# A nanobody against a glyoxalase-family protein

The surface this nanobody covers runs from a helical patch, across strands bearing leucine and phenylalanine, to a proline-rich tail. It belongs to a glyoxalase/fosfomycin resistance/dioxygenase domain-containing protein from Myxococcota. All structures and binding changes here come from computer prediction, with no laboratory measurement.

Target sequence: MELCLLPVLDPRGAAPFYEQLGFVVVAADDEEVVMERPGLQLVLEKTDALEPDDGKPRLTLRVSLDVLDRVWKRDERDEPTLPGPTLSPEGAFEYRARDPSGNRVRITAPLPEPEGAA

Starting nanobody: QVQLVESGGGLVQPGGSLRLSCAASGFTLSDYDSSWVRQAPGEGFEWVSSIDSGDSTYDGDSAKGRFTTSRDDAKNTLYLQMSNLQPEDTGVYYCATWKFPPSSGLEFSWGQGTQVTVSS

Modelled complex:
């Protein structure tokens, strides 16, 4: 089990963003929310001030294409000029999202398989 | 009607060269990102290379130094120039195009594939 500690402004308020990425809440109080997905534990830890943005993702996750598309469509609904997913250097779809506190979260998804291929 | 048609596959000896073509109709290819993907018999799909709508190219490990992806906008056609082919390059090669329009979500198309066989 890998552990990721992520500072957020509002742990309970940030949890739904991570639930859409396949995490489930396993423990919560006013100072932290602990979430898990296969192979990864995420601790959302309350902070009053975020660290300066260095341009790098705080978290990179592989997700299904349906999940990636859903995250992008949610963001596009709220800000229609946002750029959509692109091709990653590894040849997969990539979308660079932000959680409610502004943390950078990179998600990737595999290309669909050809229809009709046996 | 959107359509992608690959051609140029065939039987070639090790060390040989082939150029694959992917002719697009029903849409403007340069508005999309494009990829070449292959599948060897009994295996999963392997990304080969891509060219984005801004003409930047991206190569998978198997393609570096041997394969070149290009696009001819006047002919609305994507190309894969393959050189120094080896038996492990045998498979069905597909072109794919894709775009994430702001309000409609993913648009993705595959061609039907073209067979490349590298054998003595």
């Amino acid at each position: 089990m890998e552990l990721c500690l992520l500072p957020v402004l509002d742990p309970r308020g940030a949890a739904p963003f991570y639930e859409q990425l396949g995490f489930v809440v396993v423990a919560a109080d006013d100072e932290e929310v602990v979430m898990e997905r296969p192979g990864l534990q995420l601790v959302l830890e309350k902070t009053d001030a975020l660290e300066p943005d260095d341009g790098k993702p705080r978290l990179t996750l592989r997700v299904s294409l349906d999940v990636l598309d859903r995250v992008w469509k949610r963001d596009e609904r709220d800000e229609p000029t946002l750029p959509g997913p692109t091709l990653s250097p590894e040849g997969a779809f990539e979308y660079r999202a932000r959680d409610p506190s502004g943390n950078r979260v990179r998600i990737t998804a595999p290309l669909p398989e050809p229809e009709g291929a046996a | 009607q959107v359509q992608l048609v690959e051609s140029g596959g065939g039987l070639v000896q090790p060390g040989g060269s082939l150029r694959l073509s992917c002719a697009a109709s029903g849409f403007t290819l340069s508005d999309y990102d494009s990829s070449w993907v292959r599948q060897a018999p009994g295996e999963g799909f392997e990304w080969v290379s891509s060219i984005d709508s801004g003409d930047s190219t991206y190569d998978g490990d198997s393609a570096k130094g041997r394969f070149t992806t290009s696009r001819d906008d006047a002919k609305n056609t994507l190309y894969l120039q393959m050189s120094n082919l080896q038996p492990e390059d045998t498979g069905v090669y597909y072109c794919a195009t894709w775009k994430f329009p702001p309000s409609s979500g993913l648009e993705f198309s595959w061609g039907q594939g073209t067979q490349v066989t590298v054998s003595s």

Numbering is sequential along each chain and follows no antibody scheme. At the start, the binder's CDR3 loop covers the target's helical patch and F93, while framework residues F45, Y94 and W110 meet the tail around target P114. Every swap is in the binder, and each mutant is built from and compared with the incumbent, the best design so far.

## CDR3 over the helical patch and strands

Q: Binder S103 grazes target E76, and binder L106 rests on target L65 and F93. What does S103P/L106D do?

A: It is predicted to diminish binding, and no reliable pose emerges. A carboxylate may be costly beside two hydrophobic side chains, though the proline could also distort the loop.

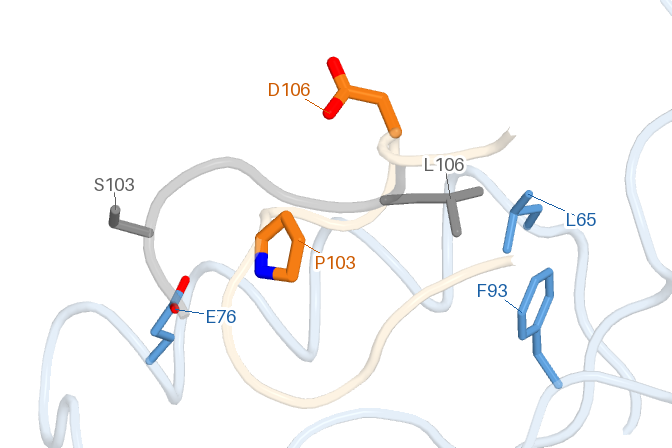
S103P/L106D near target L65, E76 and F93, with old side chains gray, new ones orange and target residues blue. In every panel, a dashed line is a polar contact in that particular model; the text counts only contacts that most of the models share.

Q: Binder F100 sits among target L68, W72, P85 and F93, and binder P102 lies against target E76. How does F100W/P102I fare?

A: It scores about level with the incumbent, which stays. The tryptophan trades target F93 for D69 and G84, and the isoleucine only brushes target K73. Binder P101 gains target W72 while binder Y58 loses target L87, so gains and losses may cancel.

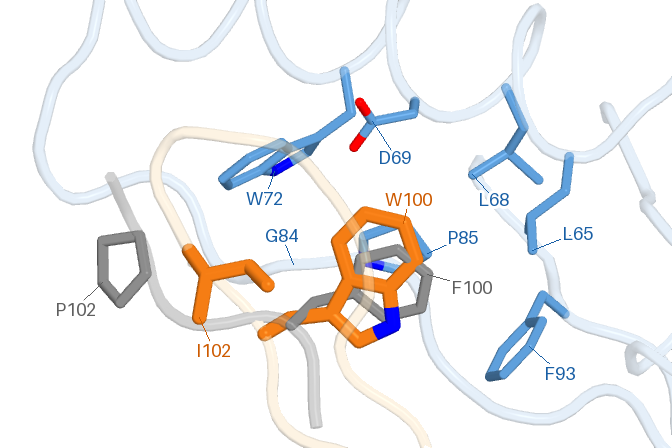
F100W/P102I with target L68, D69, W72, G84, P85 and F93.

Q: Binder G105 skims target D69, W72 and K73, near the hydrophobic pocket holding binder F100. What follows from F100L/G105P?

A: The mutant comes out behind in the prediction and cannot be placed with confidence. Leucine may underfill the pocket, or proline may forbid a bend that glycine allows.

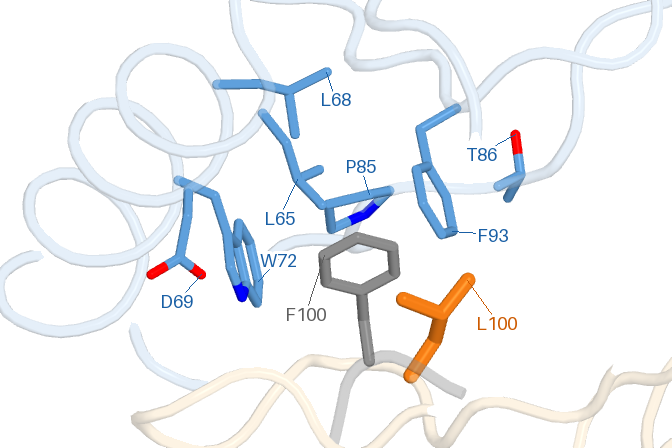
F100L among target L65, L68, W72, P85 and F93.

Q: Binder W98 covers the target's strand residues L87 and F93. What happens with W98M?

A: Predicted binding hardly changes, and the incumbent stays. Methionine reaches both residues, suggesting that a flexible hydrophobic chain can stand in for the indole. Binder W47 gains target P89, and binder Y58 loses target L87.

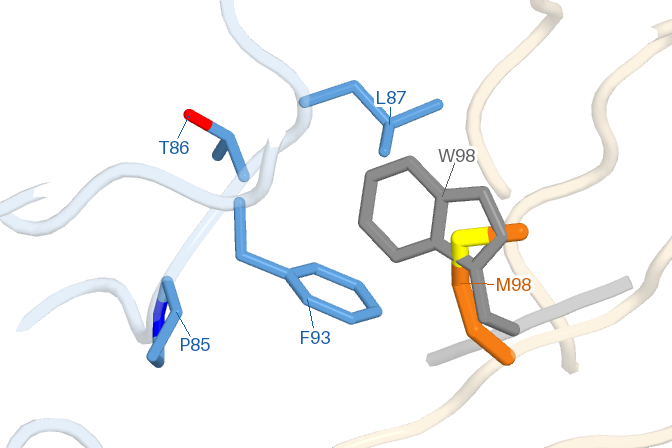
W98M beside target P85, T86, L87 and F93.

Q: Binder L106 leans on target L65 and F93. How does L106P compare?

A: It is predicted to boost binding and becomes the incumbent. Proline touches target L65 and D69, binder F100 gains target L65, and the backbones of binder P101 and S104 hydrogen-bond to target K73, although binder Y58 leaves target L87. Proline's restricted backbone probably sets the loop in a shape that suits the helix.

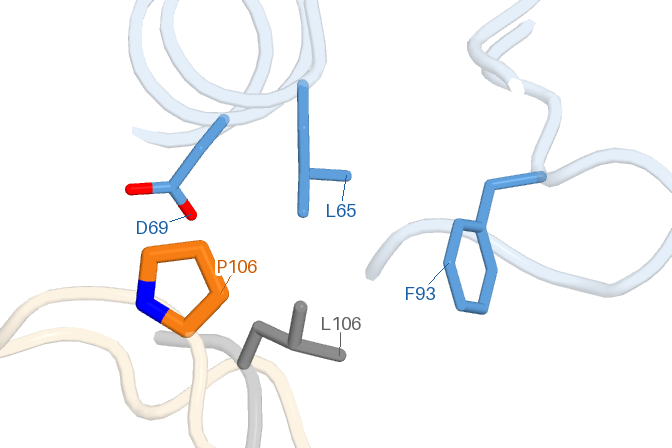
L106P beside target L65, D69 and F93.

## The pocket by target W72 and its rim

Q: Binder F100 now contacts target L65, L68, D69, W72, P85 and F93, sharing L65 and D69 with binder P106. What does F100I/P106K do?

A: The calculation strongly disfavors it and finds no dependable pose. Losing the aromatic ring, the proline's constraint or both could be responsible.

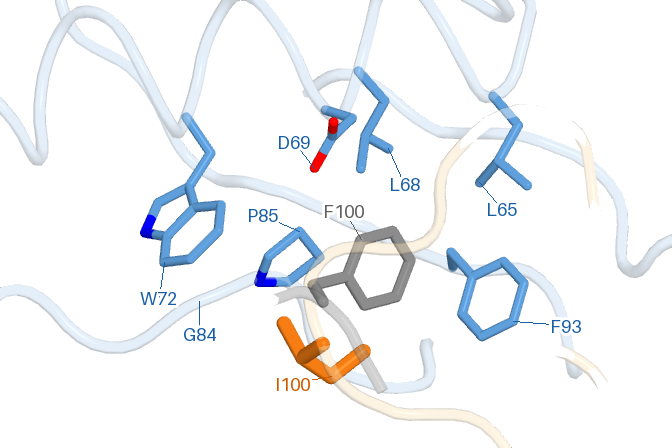
F100I laid onto the earlier design's pose, with target L65, L68, W72 and F93.

Q: With binder F100 in that same pocket, what is the effect of F100V alone?

A: It scores far below the incumbent, with no trustworthy placement. Valine is hydrophobic but short and branched near the backbone, so it probably cannot span the pocket.

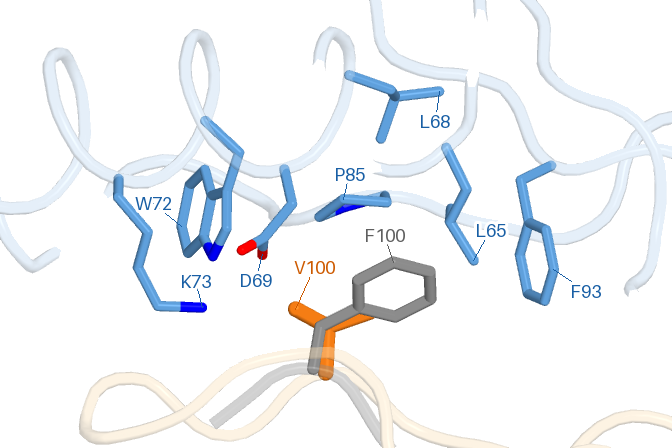
V in place of F100, with target L65, L68, W72, P85 and F93.

Q: Binder P102 lightly touches target W72, K73 and E76, while binder F108 lies on target L65, F93 and P112. How does P102M/F108W fare?

A: It is predicted to destabilize the complex. Methionine settles on target L65 and D69, and the new tryptophan retains only target P112. Binder W98 gains target L111, but binder P106 leaves target L65 and the backbone bonds to target K73 vanish. Either larger side chain may have displaced the loop.

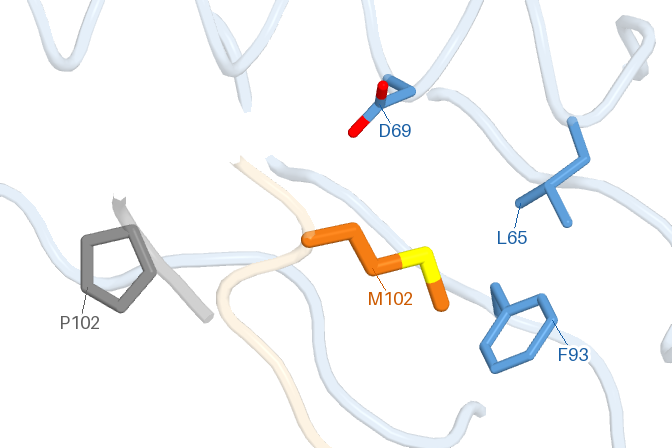
P102M near target L65, D69 and F93, with the old binder laid onto the new pose.

Q: The neighbors of binder F100 include target L68, D69 and W72. What comes of F100E?

A: It is predicted to diminish binding sharply, and its pose is uncertain. Glutamate would bring a charge into a mostly hydrophobic site beside acidic target D69, probably compounding the loss of the ring.

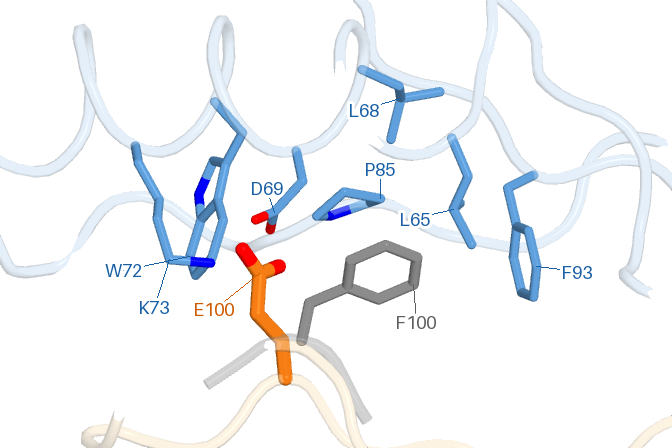
F100E laid onto the earlier design's pose, with target L68, D69, W72 and F93.

Q: Binder P106 meets target L65 and D69. What does P106D do?

A: It comes out far behind in the prediction, without a reliable pose. Aspartate may both loosen the loop and repel target D69.

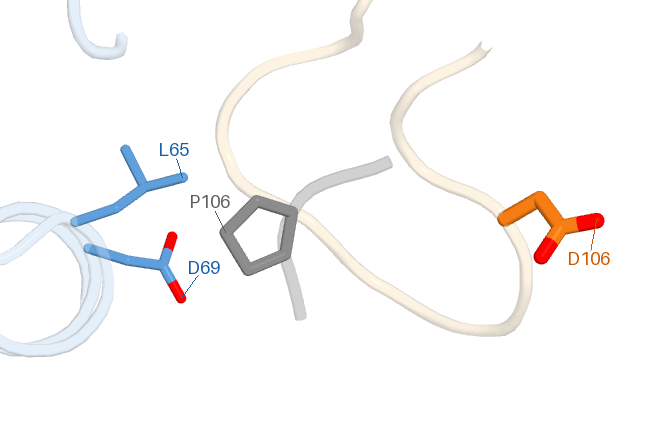
P106D laid onto the earlier design's pose, with target L65 and D69.

Q: Binder F100 occupies the pocket, and binder P102 skirts target W72, K73 and E76. How does F100H/P102Y compare?

A: It scores far below the incumbent, and its contacts cannot be assigned confidently. Histidine may be too small and polar for the pocket, but the bulky tyrosine could share the blame.

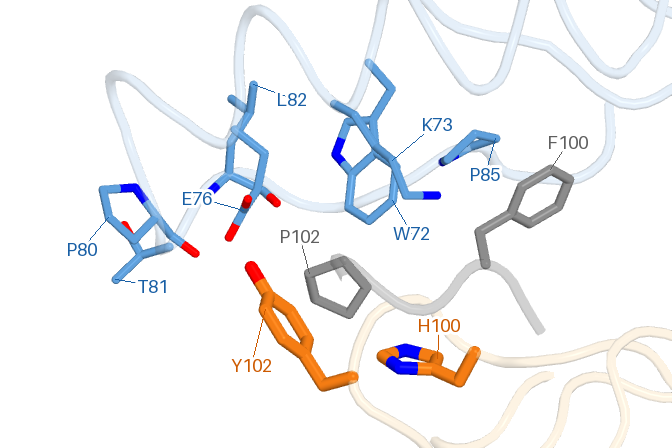
F100H/P102Y laid onto the earlier design's pose, with target W72, K73, E76 and P85.

## Between the strands, tail and helix

Q: Binder W98 rests on target L87 and F93, and the backbone of binder P101 bonds to target K73. What follows from W98Y/P101Y?

A: The calculation strongly favors this mutant, which becomes the incumbent. Binder Y98 keeps the strand contacts and adds target L111 and P112, while binder Y101 preserves the backbone bond. Binder D33 and Y58 gain target L87, and binder W47 gains target L111, though binder P106 loses its contacts. Tyrosine at 98 may fit better between strands and tail, but this mutant alone cannot separate the swaps.

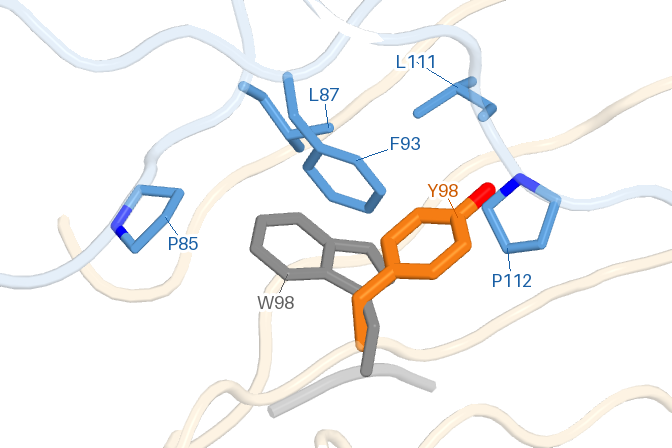
W98Y with target L87, F93, L111 and P112.

Q: Binder P102 now presses on target W72 and E76, and binder F108 on target L65, F93 and P112. What does P102G/F108Y do?

A: It is predicted to destabilize the complex greatly. Tyrosine keeps the same partners, but glycine makes no lasting contact. Binder Y101 loses its bond to target K73, and binder Y58 leaves target L87. Glycine may slacken the loop, or the added hydroxyl may sit poorly among hydrophobic neighbors.

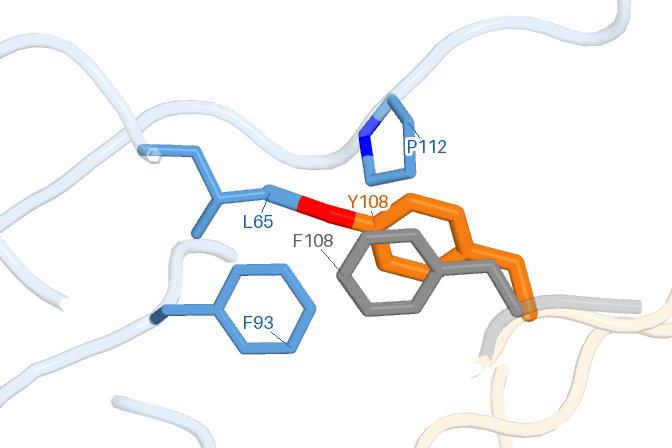
F108Y against target L65, F93 and P112.

Q: With binder P102 against target W72 and E76, what is the effect of P102A?

A: The prediction is essentially a tie, so proline stays. Alanine holds both contacts, and only the one between binder F45 and target A117 is lost. The proline ring appears dispensable here.

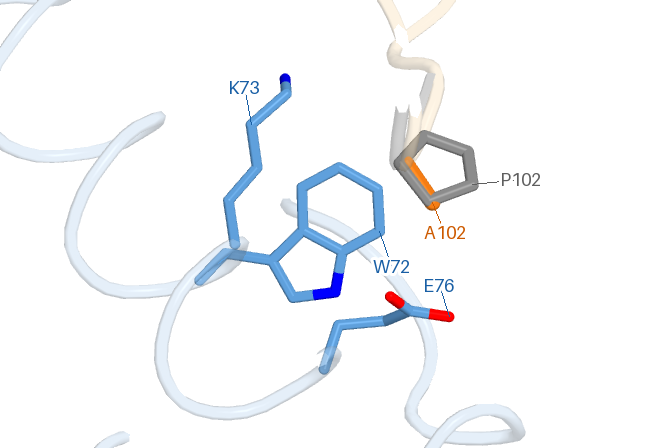
P102A beside target W72, K73 and E76.

Q: Binder Y98 touches target L87, F93, L111 and P112. How does Y98W fare with binder Y101 retained?

A: It falls far behind in the prediction. Tryptophan reaches only target L87 and F93, and binder D33, V37 and W47 lose target L87, P114 and L111, respectively. This isolates the value of tyrosine at 98 in the incumbent, where its slimmer ring probably lets the tail settle closer.

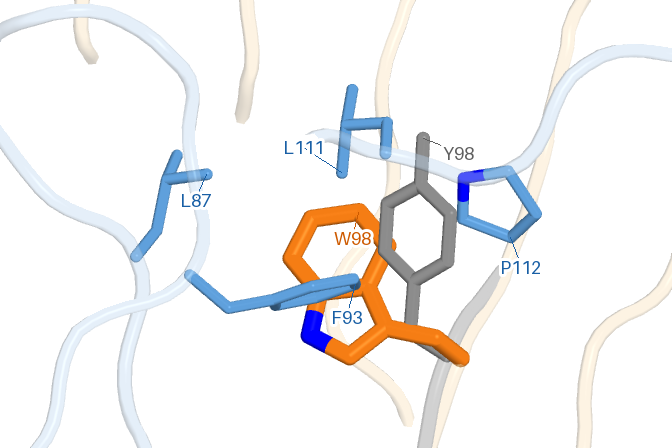
Y98W with target L87, F93, L111 and P112.

Q: Binder F100 still contacts target L65, L68, D69, W72, P85 and F93. What does F100L do alone?

A: It is predicted to diminish binding greatly. Leucine keeps target L65, P85 and F93 but misses L68, D69 and W72, and binder Y101 loses its bond to target K73. A broad, flat ring seems necessary to reach across the pocket.

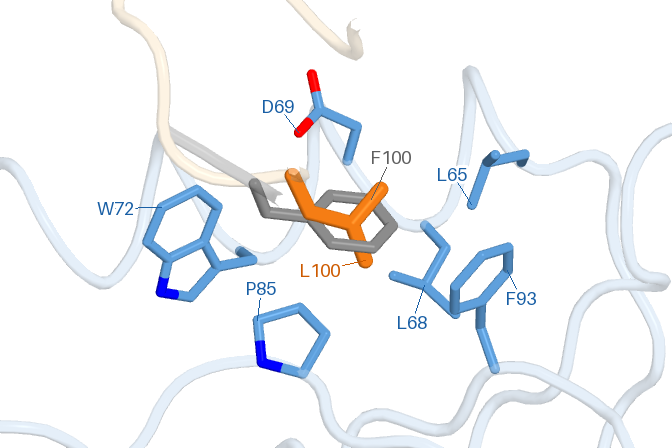
F100L among target L65, L68, D69, W72, P85 and F93.

Q: Binder Y58, in CDR2, lies along target L87, S88 and P89, and binder F108 on target L65, F93 and P112. What comes of Y58F/F108R?

A: The calculation heavily disfavors it. Phenylalanine keeps the tyrosine's partners, whereas arginine retains only target P112. Binder Y98 loses target L87, while binder P106 regains target L65 and D69. A charge on the hydrophobic patch is the likelier cause, though neither swap is tested alone.

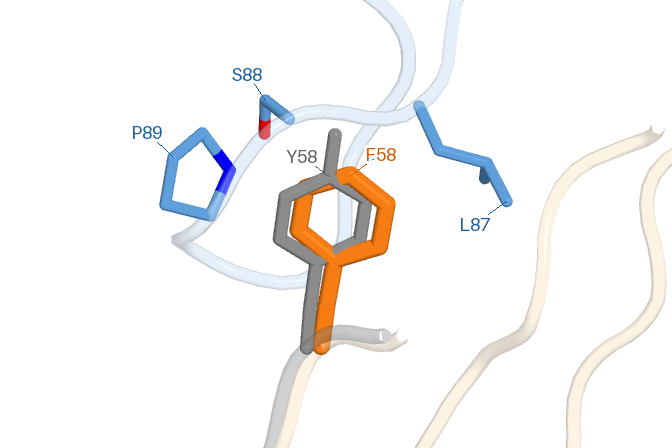
Y58F along target L87, S88 and P89.

## The whole interface

The best design carries W98Y/P101Y/L106P and scores far above the start, with a confidently predicted interface.

Final nanobody: QVQLVESGGGLVQPGGSLRLSCAASGFTLSDYDSSWVRQAPGEGFEWVSSIDSGDSTYDGDSAKGRFTTSRDDAKNTLYLQMSNLQPEDTGVYYCATYKFYPSSGPEFSWGQGTQVTVSS

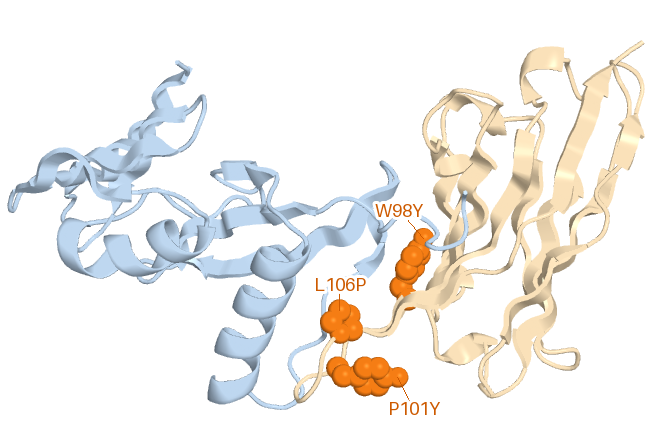
The whole final complex, with the target pale blue, the binder pale orange and side chains that differ from the start as orange spheres.

The predictions favor a binder that gathers aromatic rings around target F93. Binder position 100 suits phenylalanine, which reaches across to the helix, with tryptophan tolerated in one paired swap. Position 98 does best with tyrosine, linking the target's strands to its tail. Position 108 appears to suit phenylalanine, although every alternative comes with a second swap. Binder F45, W47, Y94 and W110 provide surrounding framework contacts and remain untested.

Within CDR3, the calculation favors proline at 106, probably for its shape, and backbones at 101 and 104 placed to bond with target K73. Proline or alanine serves at 102, and the value of the tyrosine side chain at 101 is unresolved. The predictions argue against aliphatic or charged residues at 100 and aspartate at 106 and, less certainly, against histidine at 100, glycine at 102 and larger or more polar side chains at 108.